# Antibody variants against a cupin type-2 domain-containing protein

The target is a cupin type-2 domain-containing protein: MSDVQTETLADLSGEPHATVFADGPRTVRLSLAAGESLPEHDHPGVDVLLVGLGGHLTVELDGEPHDLRDGDVLRVAGEHRIEPRAREDSTALVVLAPREGDDA

The starting Fv, with heavy (HC) and light (LC) chains each numbered sequentially: VH: QVQLVQSGAEVKKPGASVKVSCKASGYTFTDYAINWVRQAPGQGLEWMGEIILWNGRTYYDEKFQGRVTMTRDTSISTAYMELSRLRSDDTAVYYCARGPDLFFLTLDYWGQGTTVTVSS VL: DIQMTQSPSFLSASVGDRVTITCRASQSISSFLAWYQQKPEKAPKRLIYKTSSLDSGVPSRFSGSGSGTEFTLTISSLQPEDFATYYCQQAHRNKYTFGQGTKLEIK

Co-folded model of the target and the binder:
């Protein structure tokens, strides 16, 4: 079926970003080494879903810290500023989801 | 191999507009962002803005807000930067450069540059 | 806004010299600092990302180090092709910021 796509995360290359799906929705594997942080950024017009895949990220949302460990799921409106910081070598899945009622 | 190829040099009068194109090849265009950076003669690098290619979201430096428009055509893997109400101090080489689209980090591949000369 | 200040702005050196270029940020916010080389009439070329990671094809005589607000680019034995202008760069709050550049000239 042409509307089914699969990816194996271990096969992807790229740091801190590796594209999993370009759209439908935009999905990226995030990888940070211990002590690394990414600059604060917002993503207006989407909801942001972060899924912890390993390690420990502290994700600051408008300056408020939220822990993301293996198996944790965080969802936030994309208008909030997001600043992930790796406490140890960490991976996460980032999904940029269209909002209810928005054109996809 | 990743390549960014820009449109040719432009000579413009004050008050006009210029639109520079940047055609990408060798990678999946919508996986990244395109940034525009200019360099006036003898000067350093000045970031103008970024366009996120999968959805068209733009971020403009405050200096250019209201004069710059960044667009893309994903069907031909091409980004555009248009600068309006040109002044003589807009004379510069304009570069496109590839960066990640989730976070602003670094710019790994650059176009060859487009010289824009604004003179009366 | 973050300001990136390079020193020196201008450096005169001979082939074989060891040179060091310093980049200082007005505050520390990212571990992703990059160094670019630009030759006359050419586009910038990234040499180093993440402070110390060399891009593919960059000679091992180039190295980067630093943390916090102070970062360095070192060329261990200067070659004729290394005479160029060098820029550091960080990102913060939806903006890329470049240092003012260091022009490295032959003595």
């Amino acid at each position: 079926m042409s509307d089914v796509q699969t990816e194996t995360l271990a096969d992807l290359s790229g740091e801190p970003h590796a594209t999993v799906f370009a759209d439908g929705p935009r999905t990226v594997r995030l990888s940070l080494a211990a002590g690394e942080s990414l600059p604060e950024h917002d993503h207006p017009g989407v909801d942001v879903l972060l899924v912890g895949l390993g390690g420990h990220l502290t994700v600051e949302l408008d300056g408020e810290p939220h822990d993301l460990r293996d198996g944790d799921v965080l969802r936030v409106a994309g208008e909030h500023r997001i600043e992930p910081r790796a406490r140890e070598d960490s991976t996460a899945l980032v999904v940029l989801a269209p909002r209810e009622g928005d054109d996809a | 191999q990743v390549q960014l190829v820009q449109s040719g040099a432009e000579v413009k009068k004050p008050g006009a507009s210029v639109k520079v194109s940047c055609k990408a090849s060798g990678y999946t265009f919508t996986d990244y962002a395109i940034n525009w950076v200019r360099q006036a003669p003898g000067q350093g690098l000045e970031w103008m803005g970024e366009i996120i290619l999968w959805n068209g979201r733009t971020y403009y430096d405050e200096k250019f807000q209201g004069r710059v428009t960044m667009t893309r055509d994903t069907s031909i893997s091409t980004a555009y930067m248009e600068l309006s109400r040109l002044r003589s101090d807009d004379t510069a080489v304009y570069y496109c450069a590839r960066g990640p689209d989730l976070f602003f980090l670094t710019l790994d591949y650059w176009g060859q540059g487009t010289t824009v000369t604004v003179s009366s | 806004d973050i300001q990136m200040t390079q020193s020196p702005s201008f450096l005169s050196a001979s082939v074989g010299d060891r040179v060091t270029i310093t980049c200082r940020a007005s505050q520390s916010i990212s571990s992703f600092l990059a160094w670019y080389q630009q030759k006359p009439e050419k586009a910038p070329k990234r040499l180093i990302y993440k402070t110390s990671s060399l891009d593919s094809g960059v000679p091992s005589r180039f190295s980067g180090s630093g943390s916090g607000t102070e970062f360095t680019l070192t060329i261990s034995s200067l070659q004729p092709e290394d005479f160029a202008t060098y820029y550091c760069q960080q990102a913060h709050r939806n903006k890329y910021t470049f240092g003012q550049g260091t022009k490295l000239e032959i003595k």

All structures here are computed, so every effect on binding is a prediction rather than a measurement.

## HC leucine 102 to valine

HC Leu102, in CDR-H3, lies against target His17, Val28, Val94 and Leu96, and its backbone hydrogen-bonds to target His43. Shortening it to valine gives a predicted gain, and this variant becomes the baseline.

Valine keeps only target Val28 and Leu96, while HC Trp54 picks up target Asp23. The reduced contact does not explain the gain, though a compact side chain may seat the loop more comfortably.

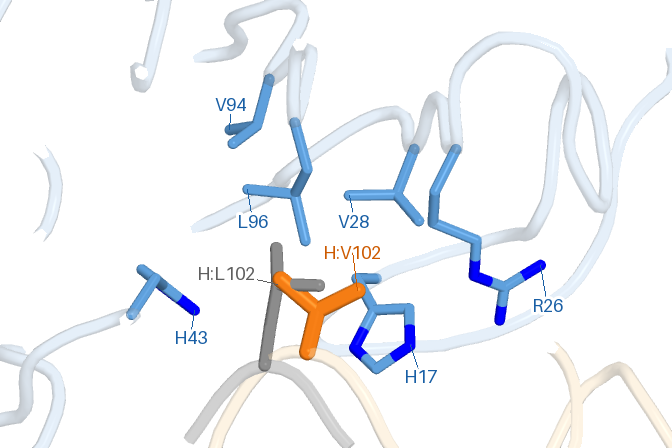
HC leucine 102 to valine, with the old side chain gray, the new one orange, and target residues including Val28 and Leu96 blue. In every panel, a dashed line is a polar contact in that particular model; some don't hold up in repeat predictions, and the text doesn't count them.

## HC aspartate 31 to glutamine, LC serine 30 to phenylalanine

In CDR-H1, HC Asp31 touches target Thr19 and holds target Arg26 through a salt bridge and a backbone hydrogen bond. LC Ser30, in CDR-L1, rests on target Pro39. Together the edits produce a large predicted loss.

The complex cannot be modelled reliably. Removing the charge or adding bulk beside the proline could each be responsible.

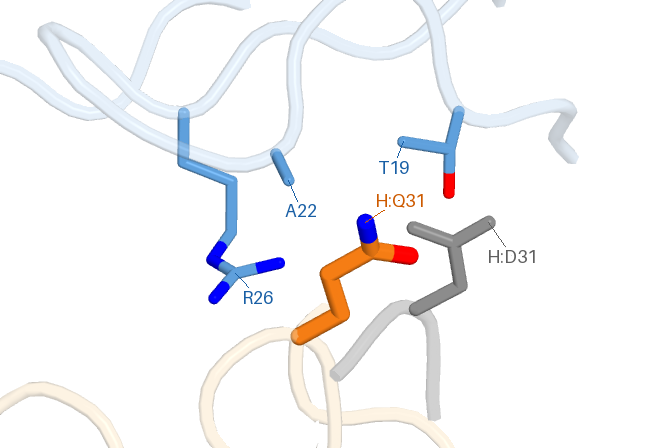
HC aspartate 31 to glutamine, with target Thr19, Ala22 and Arg26.

## LC phenylalanine 32 to tyrosine, LC arginine 93 to glycine

LC Phe32 covers target Pro16, Leu32, Ser37, Leu38 and Pro39. LC Arg93, in CDR-L3, pairs with target Glu40 through both charge and backbone, but also lies against the like-charged target Arg81. Predicted binding is essentially unchanged, and neither edit is kept.

Tyrosine retains target Pro16, Leu38 and Pro39, and glycine preserves the backbone hydrogen bond. Losing an attraction and a repulsion together may even out, although the two edits could also offset each other.

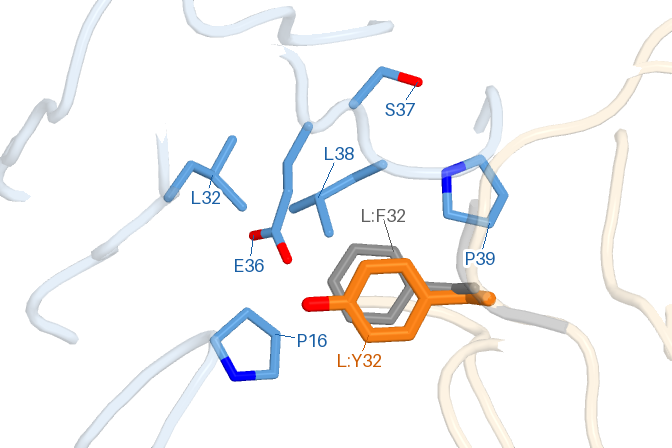
LC phenylalanine 32 to tyrosine, with target Pro16, Leu38 and Pro39.

## LC arginine 93 to tryptophan, LC asparagine 94 to glutamate

LC Arg93 engages target Glu40, while neighbouring LC Asn94 touches target His41 and hydrogen-bonds to the backbone of target Asp42. The predicted loss is large.

No dependable pose emerges. Glutamate would lose the amide donor and bring negative charge to an acidic loop, and tryptophan may crowd it.

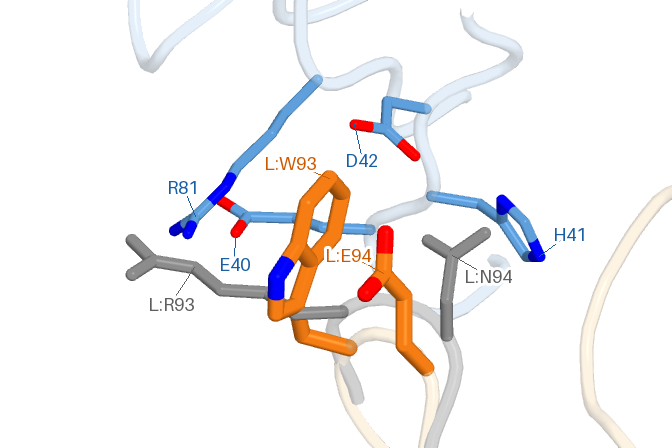
LC arginine 93 to tryptophan and asparagine 94 to glutamate, with target Glu40, His41, Asp42 and Arg81.

## HC tryptophan 54 to phenylalanine

HC Trp54, in CDR-H2, leans on target Asp23 and Arg26. Phenylalanine leaves the prediction about level, so the baseline keeps tryptophan.

The smaller ring still meets target Arg26, suggesting that an aromatic face against the arginine matters more than the aspartate contact.

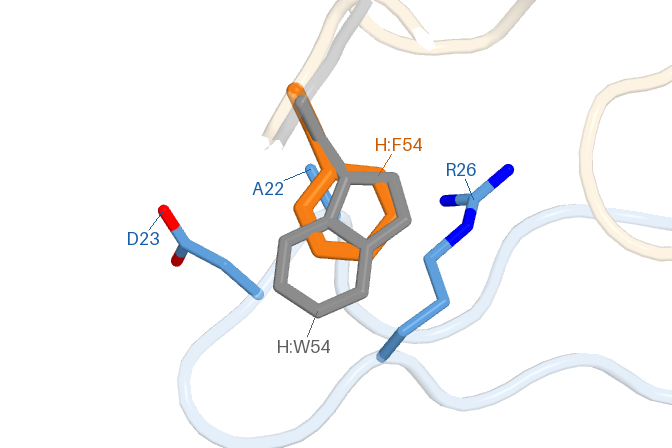
HC tryptophan 54 to phenylalanine, with target Ala22, Asp23 and Arg26.

## HC aspartate 101 to glutamate, LC asparagine 94 to aspartate

HC Asp101 forms a salt bridge from CDR-H3 to target Arg26, and LC Asn94 bonds to the target Asp42 backbone. This pair brings a large predicted loss.

The binder's placement is uncertain. Glutamate's extra length may misalign the bridge, while aspartate has asparagine's shape but no side-chain hydrogen to donate.

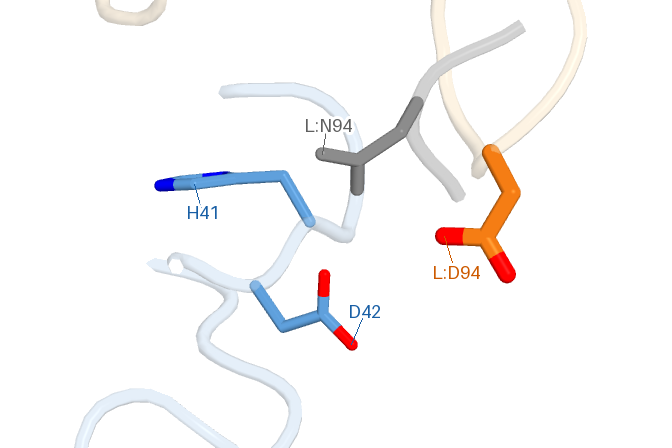
LC asparagine 94 to aspartate, overlaid on the baseline pose beside target His41 and Asp42.

## HC valine 102 to leucine, HC leucine 105 to isoleucine

HC Val102 contacts target Val28 and Leu96, and further along CDR-H3, HC Leu105 meets target Pro16 and Pro39. The variant shows a large predicted loss.

There is no trustworthy structure to inspect. Leucine has already ranked below valine at HC position 102, and isoleucine's branch near the backbone may add a poor fit against the prolines.

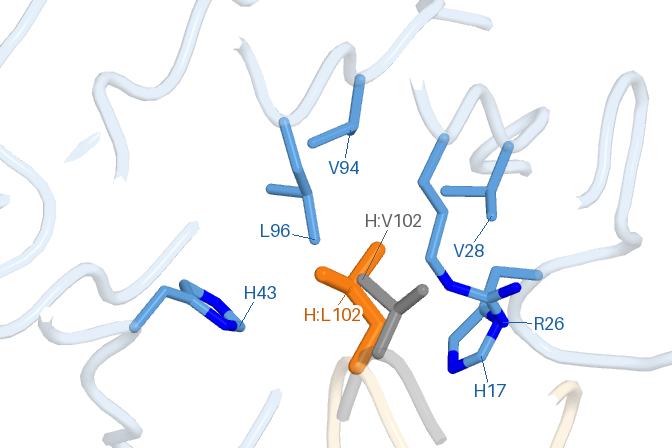
HC valine 102 to leucine, with target His17, Val28, Val94 and Leu96.

## HC aspartate 101 to glutamate, LC asparagine 94 to phenylalanine

These edits again affect the HC Asp101 bridge to target Arg26 and the LC Asn94 contacts with target His41 and Asp42. A large predicted loss follows, without a reliable pose.

Phenylalanine cannot replace the amide's hydrogen bond. Every replacement of LC Asn94 removes that donor, a plausible common cause, but each comes with another edit.

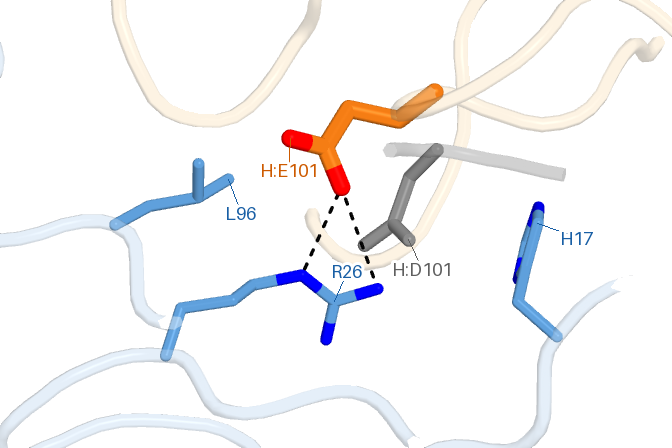
HC aspartate 101 to glutamate, with target His17, Arg26 and Leu96.

## HC aspartate 31 to lysine, LC serine 30 to phenylalanine

HC Asp31 pairs with target Arg26, and LC Ser30 sits against target Pro39. The result is a large predicted loss.

Lysine touches target Thr19 and Ala22 and keeps the backbone bond to Arg26, but the salt bridge is gone. Phenylalanine meets target Ser37 instead of Pro39, which LC Ala91 also releases. Both charge reversal and disturbed packing around the proline probably contribute.

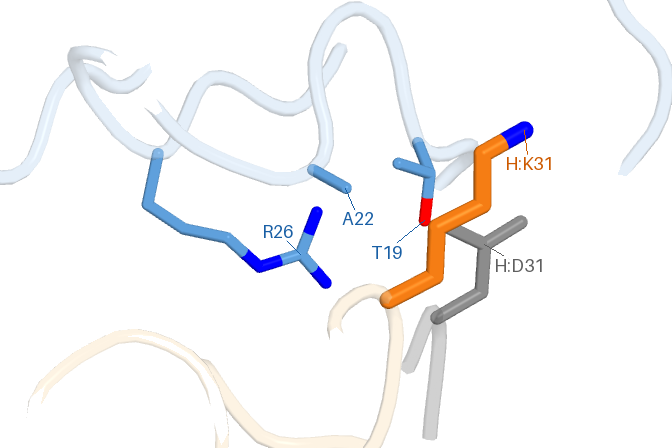
HC aspartate 31 to lysine, with target Thr19, Ala22 and Arg26.

## HC phenylalanine 103 to valine, LC histidine 92 to phenylalanine

HC Phe103, in CDR-H3, spans target His17, Leu30, Leu38 and His41, while LC His92, in CDR-L3, touches target Glu40. The pair yields a predicted gain, and both edits enter the baseline.

Valine keeps target Leu38 and His41, and LC Phe92 only grazes target Glu40. Elsewhere some packing is lost, but HC Trp54 reaches target Val46 and HC Tyr59 bonds to the target Asp42 backbone. A smaller residue may let the heavy chain settle differently, though neither edit is tested alone.

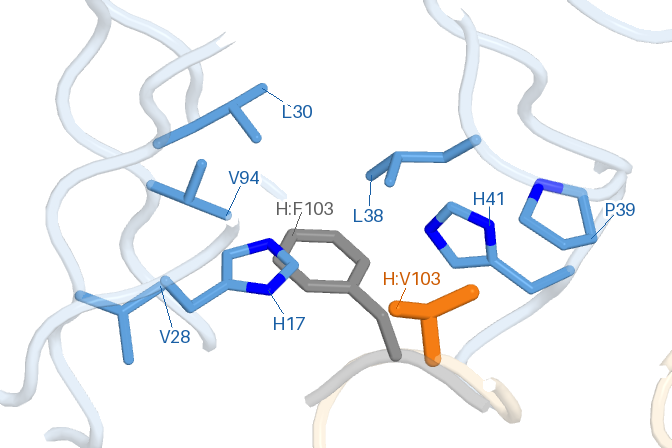
HC phenylalanine 103 to valine, with target His17, Leu30, Leu38 and His41.

## HC aspartate 31 to glutamine, HC valine 103 to leucine

HC Asp31 supplies negative charge to target Arg26, and HC Val103 fits against target Leu38 and His41. Changing both causes a large predicted loss.

With no credible pose, the missing salt bridge and the longer CDR-H3 side chain both remain suspects.

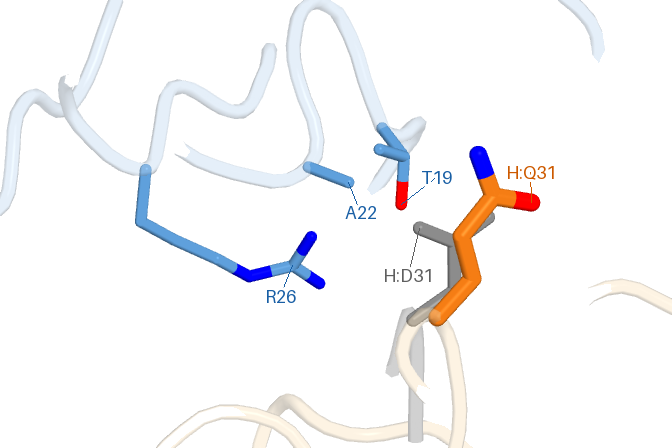
HC aspartate 31 to glutamine, near target Thr19, Ala22 and Arg26.

## LC lysine 50 to histidine

LC Lys50, in CDR-L2, makes a salt bridge with target Glu36. This edit alone is enough for a large predicted loss.

The new contacts cannot be assigned, but histidine is shorter and mostly neutral, so it probably cannot sustain the bridge.

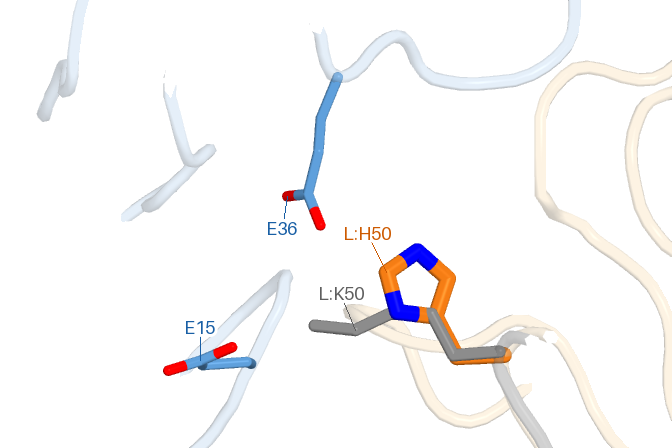
LC lysine 50 to histidine, overlaid on the baseline pose beside target Glu15 and Glu36.

## HC valine 103 to phenylalanine, HC phenylalanine 104 to proline

HC Val103 contacts target Leu38 and His41, whereas HC Phe104 only brushes target Pro39. The variant suffers a large predicted loss.

Its binding geometry is unresolved. The restored ring may crowd the site, and proline restricts the backbone, but this pair cannot separate those effects.

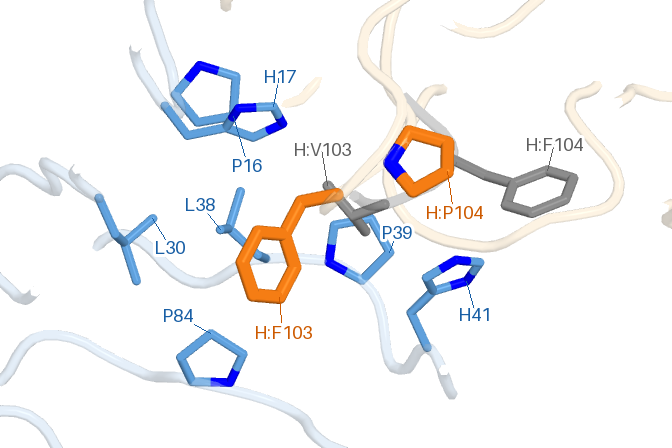
HC valine 103 to phenylalanine and phenylalanine 104 to proline, with target Leu38, Pro39 and His41.

## HC tryptophan 54 to serine, LC serine 30 to phenylalanine

HC Trp54 now covers target Arg26, Val46 and Leu96, and LC Ser30 still meets target Pro39. Here the predicted loss is large, and no convincing complex forms.

Serine would give up the aromatic surface that phenylalanine preserves at HC position 54. However, LC Phe30 accompanies a large loss wherever it appears, so the cause is ambiguous.

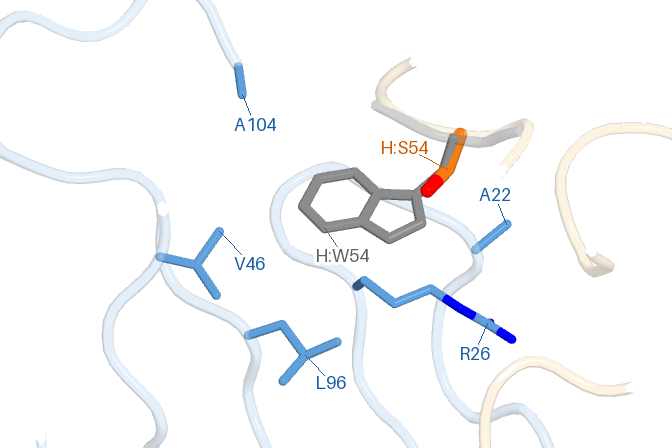
HC tryptophan 54 to serine, overlaid on the baseline pose beside target Arg26, Val46 and Leu96.

## HC valine 102 to leucine, HC valine 103 to phenylalanine

In this baseline, HC Val102 touches target His17 and Val28 and bonds through its backbone to target His43. HC Val103 meets target Leu38 and His41. Restoring both starting residues gives a large predicted loss.

Leucine extends to target Val94 and Leu96, and phenylalanine touches target His17, Leu38 and Pro84. Yet the backbone bond disappears, HC Trp54 leaves target Val46, and HC Tyr59 leaves target Pro44. The added bulk seems to buy local packing at its neighbours' expense.

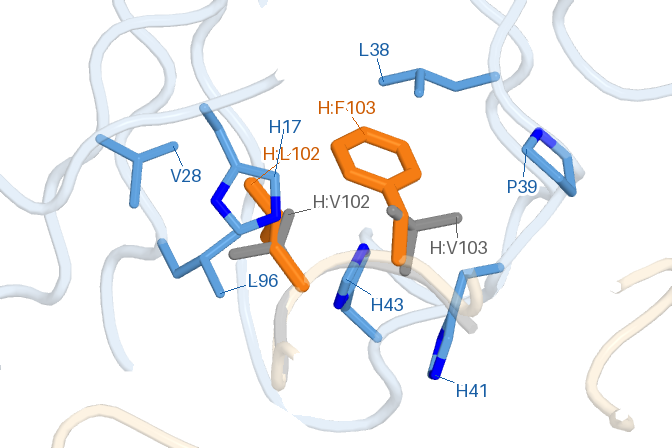
HC valine 102 to leucine and valine 103 to phenylalanine, with target His17, Val28, Leu38 and His43.

## HC valine 103 to tyrosine

Only HC Val103, against target Leu38 and His41, changes here. Tyrosine produces a large predicted loss.

It keeps both contacts and adds target His17, and the light chain gains some packing, while HC Trp54 loses target Val46. Contacts alone hardly explain the size of the loss, but the isolated edit supports a preference for a small side chain here.

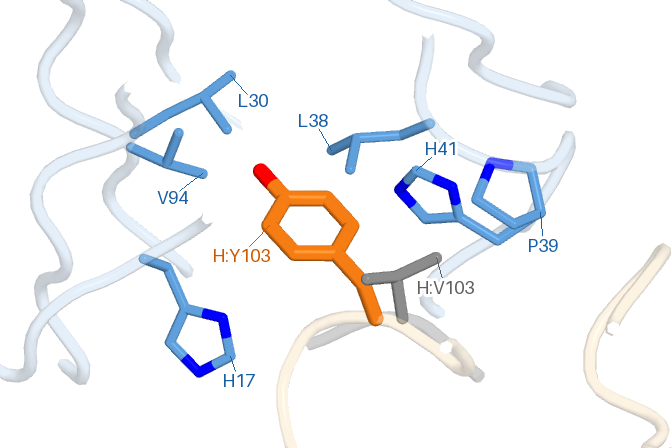
HC valine 103 to tyrosine, with target His17, Leu38 and His41.

## HC phenylalanine 104 to proline, LC phenylalanine 92 to histidine

Both rings make only glancing contact, HC Phe104 with target Pro39 and LC Phe92 with target Glu40. Replacing them brings a predicted gain, and both edits are kept.

The new residues also scarcely reach the target. However, LC Arg93 now lies against target Arg81, and LC Asn94 regains target His41 and shifts its hydrogen bond to the backbone of target Asp42. The benefit may be indirect, with proline shaping CDR-H3 or the restored histidine adjusting CDR-L3.

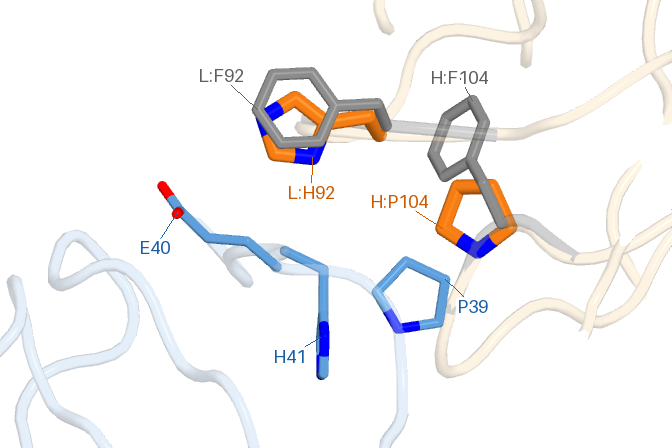
HC phenylalanine 104 to proline and LC phenylalanine 92 to histidine, with target Pro39, Glu40 and His41.

## The final design and what the target favors

This last variant ranks best overall, with a large predicted gain over the start. Its net edits are HC leucine 102 to valine, phenylalanine 103 to valine and phenylalanine 104 to proline.

Final sequence: VH: QVQLVQSGAEVKKPGASVKVSCKASGYTFTDYAINWVRQAPGQGLEWMGEIILWNGRTYYDEKFQGRVTMTRDTSISTAYMELSRLRSDDTAVYYCARGPDVVPLTLDYWGQGTTVTVSS VL: DIQMTQSPSFLSASVGDRVTITCRASQSISSFLAWYQQKPEKAPKRLIYKTSSLDSGVPSRFSGSGSGTEFTLTISSLQPEDFATYYCQQAHRNKYTFGQGTKLEIK

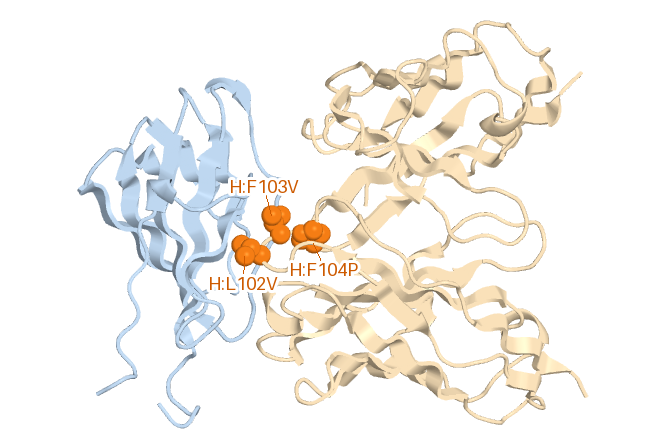
The final complex, with the target pale blue, the binder pale orange and side chains that differ from the start as orange spheres.

The predictions favor a compact, hydrophobic CDR-H3. HC Val102 fits against target His17 and Val28, HC Val103 against target Leu38 and His41, and HC Leu105 against target Pro16 and Pro39. Proline suits HC position 104, at least alongside these valines and LC His92.

Around that loop, they favor complementary charges, with HC Asp31 and Asp101 facing target Arg26 and LC Lys50 facing target Glu36. They also favor an aromatic ring at HC position 54, a small residue at LC position 30, and asparagine at LC position 94 for the target Asp42 backbone. LC positions 32 and 93 appear more tolerant.

The clearest things to avoid are a bulky ring at HC position 103, leucine at HC position 102 and loss of the LC Lys50 charge. Replacing either heavy-chain aspartate or LC Asn94, or enlarging LC Ser30, also looks unfavorable for predicted binding, though that evidence comes only from paired edits.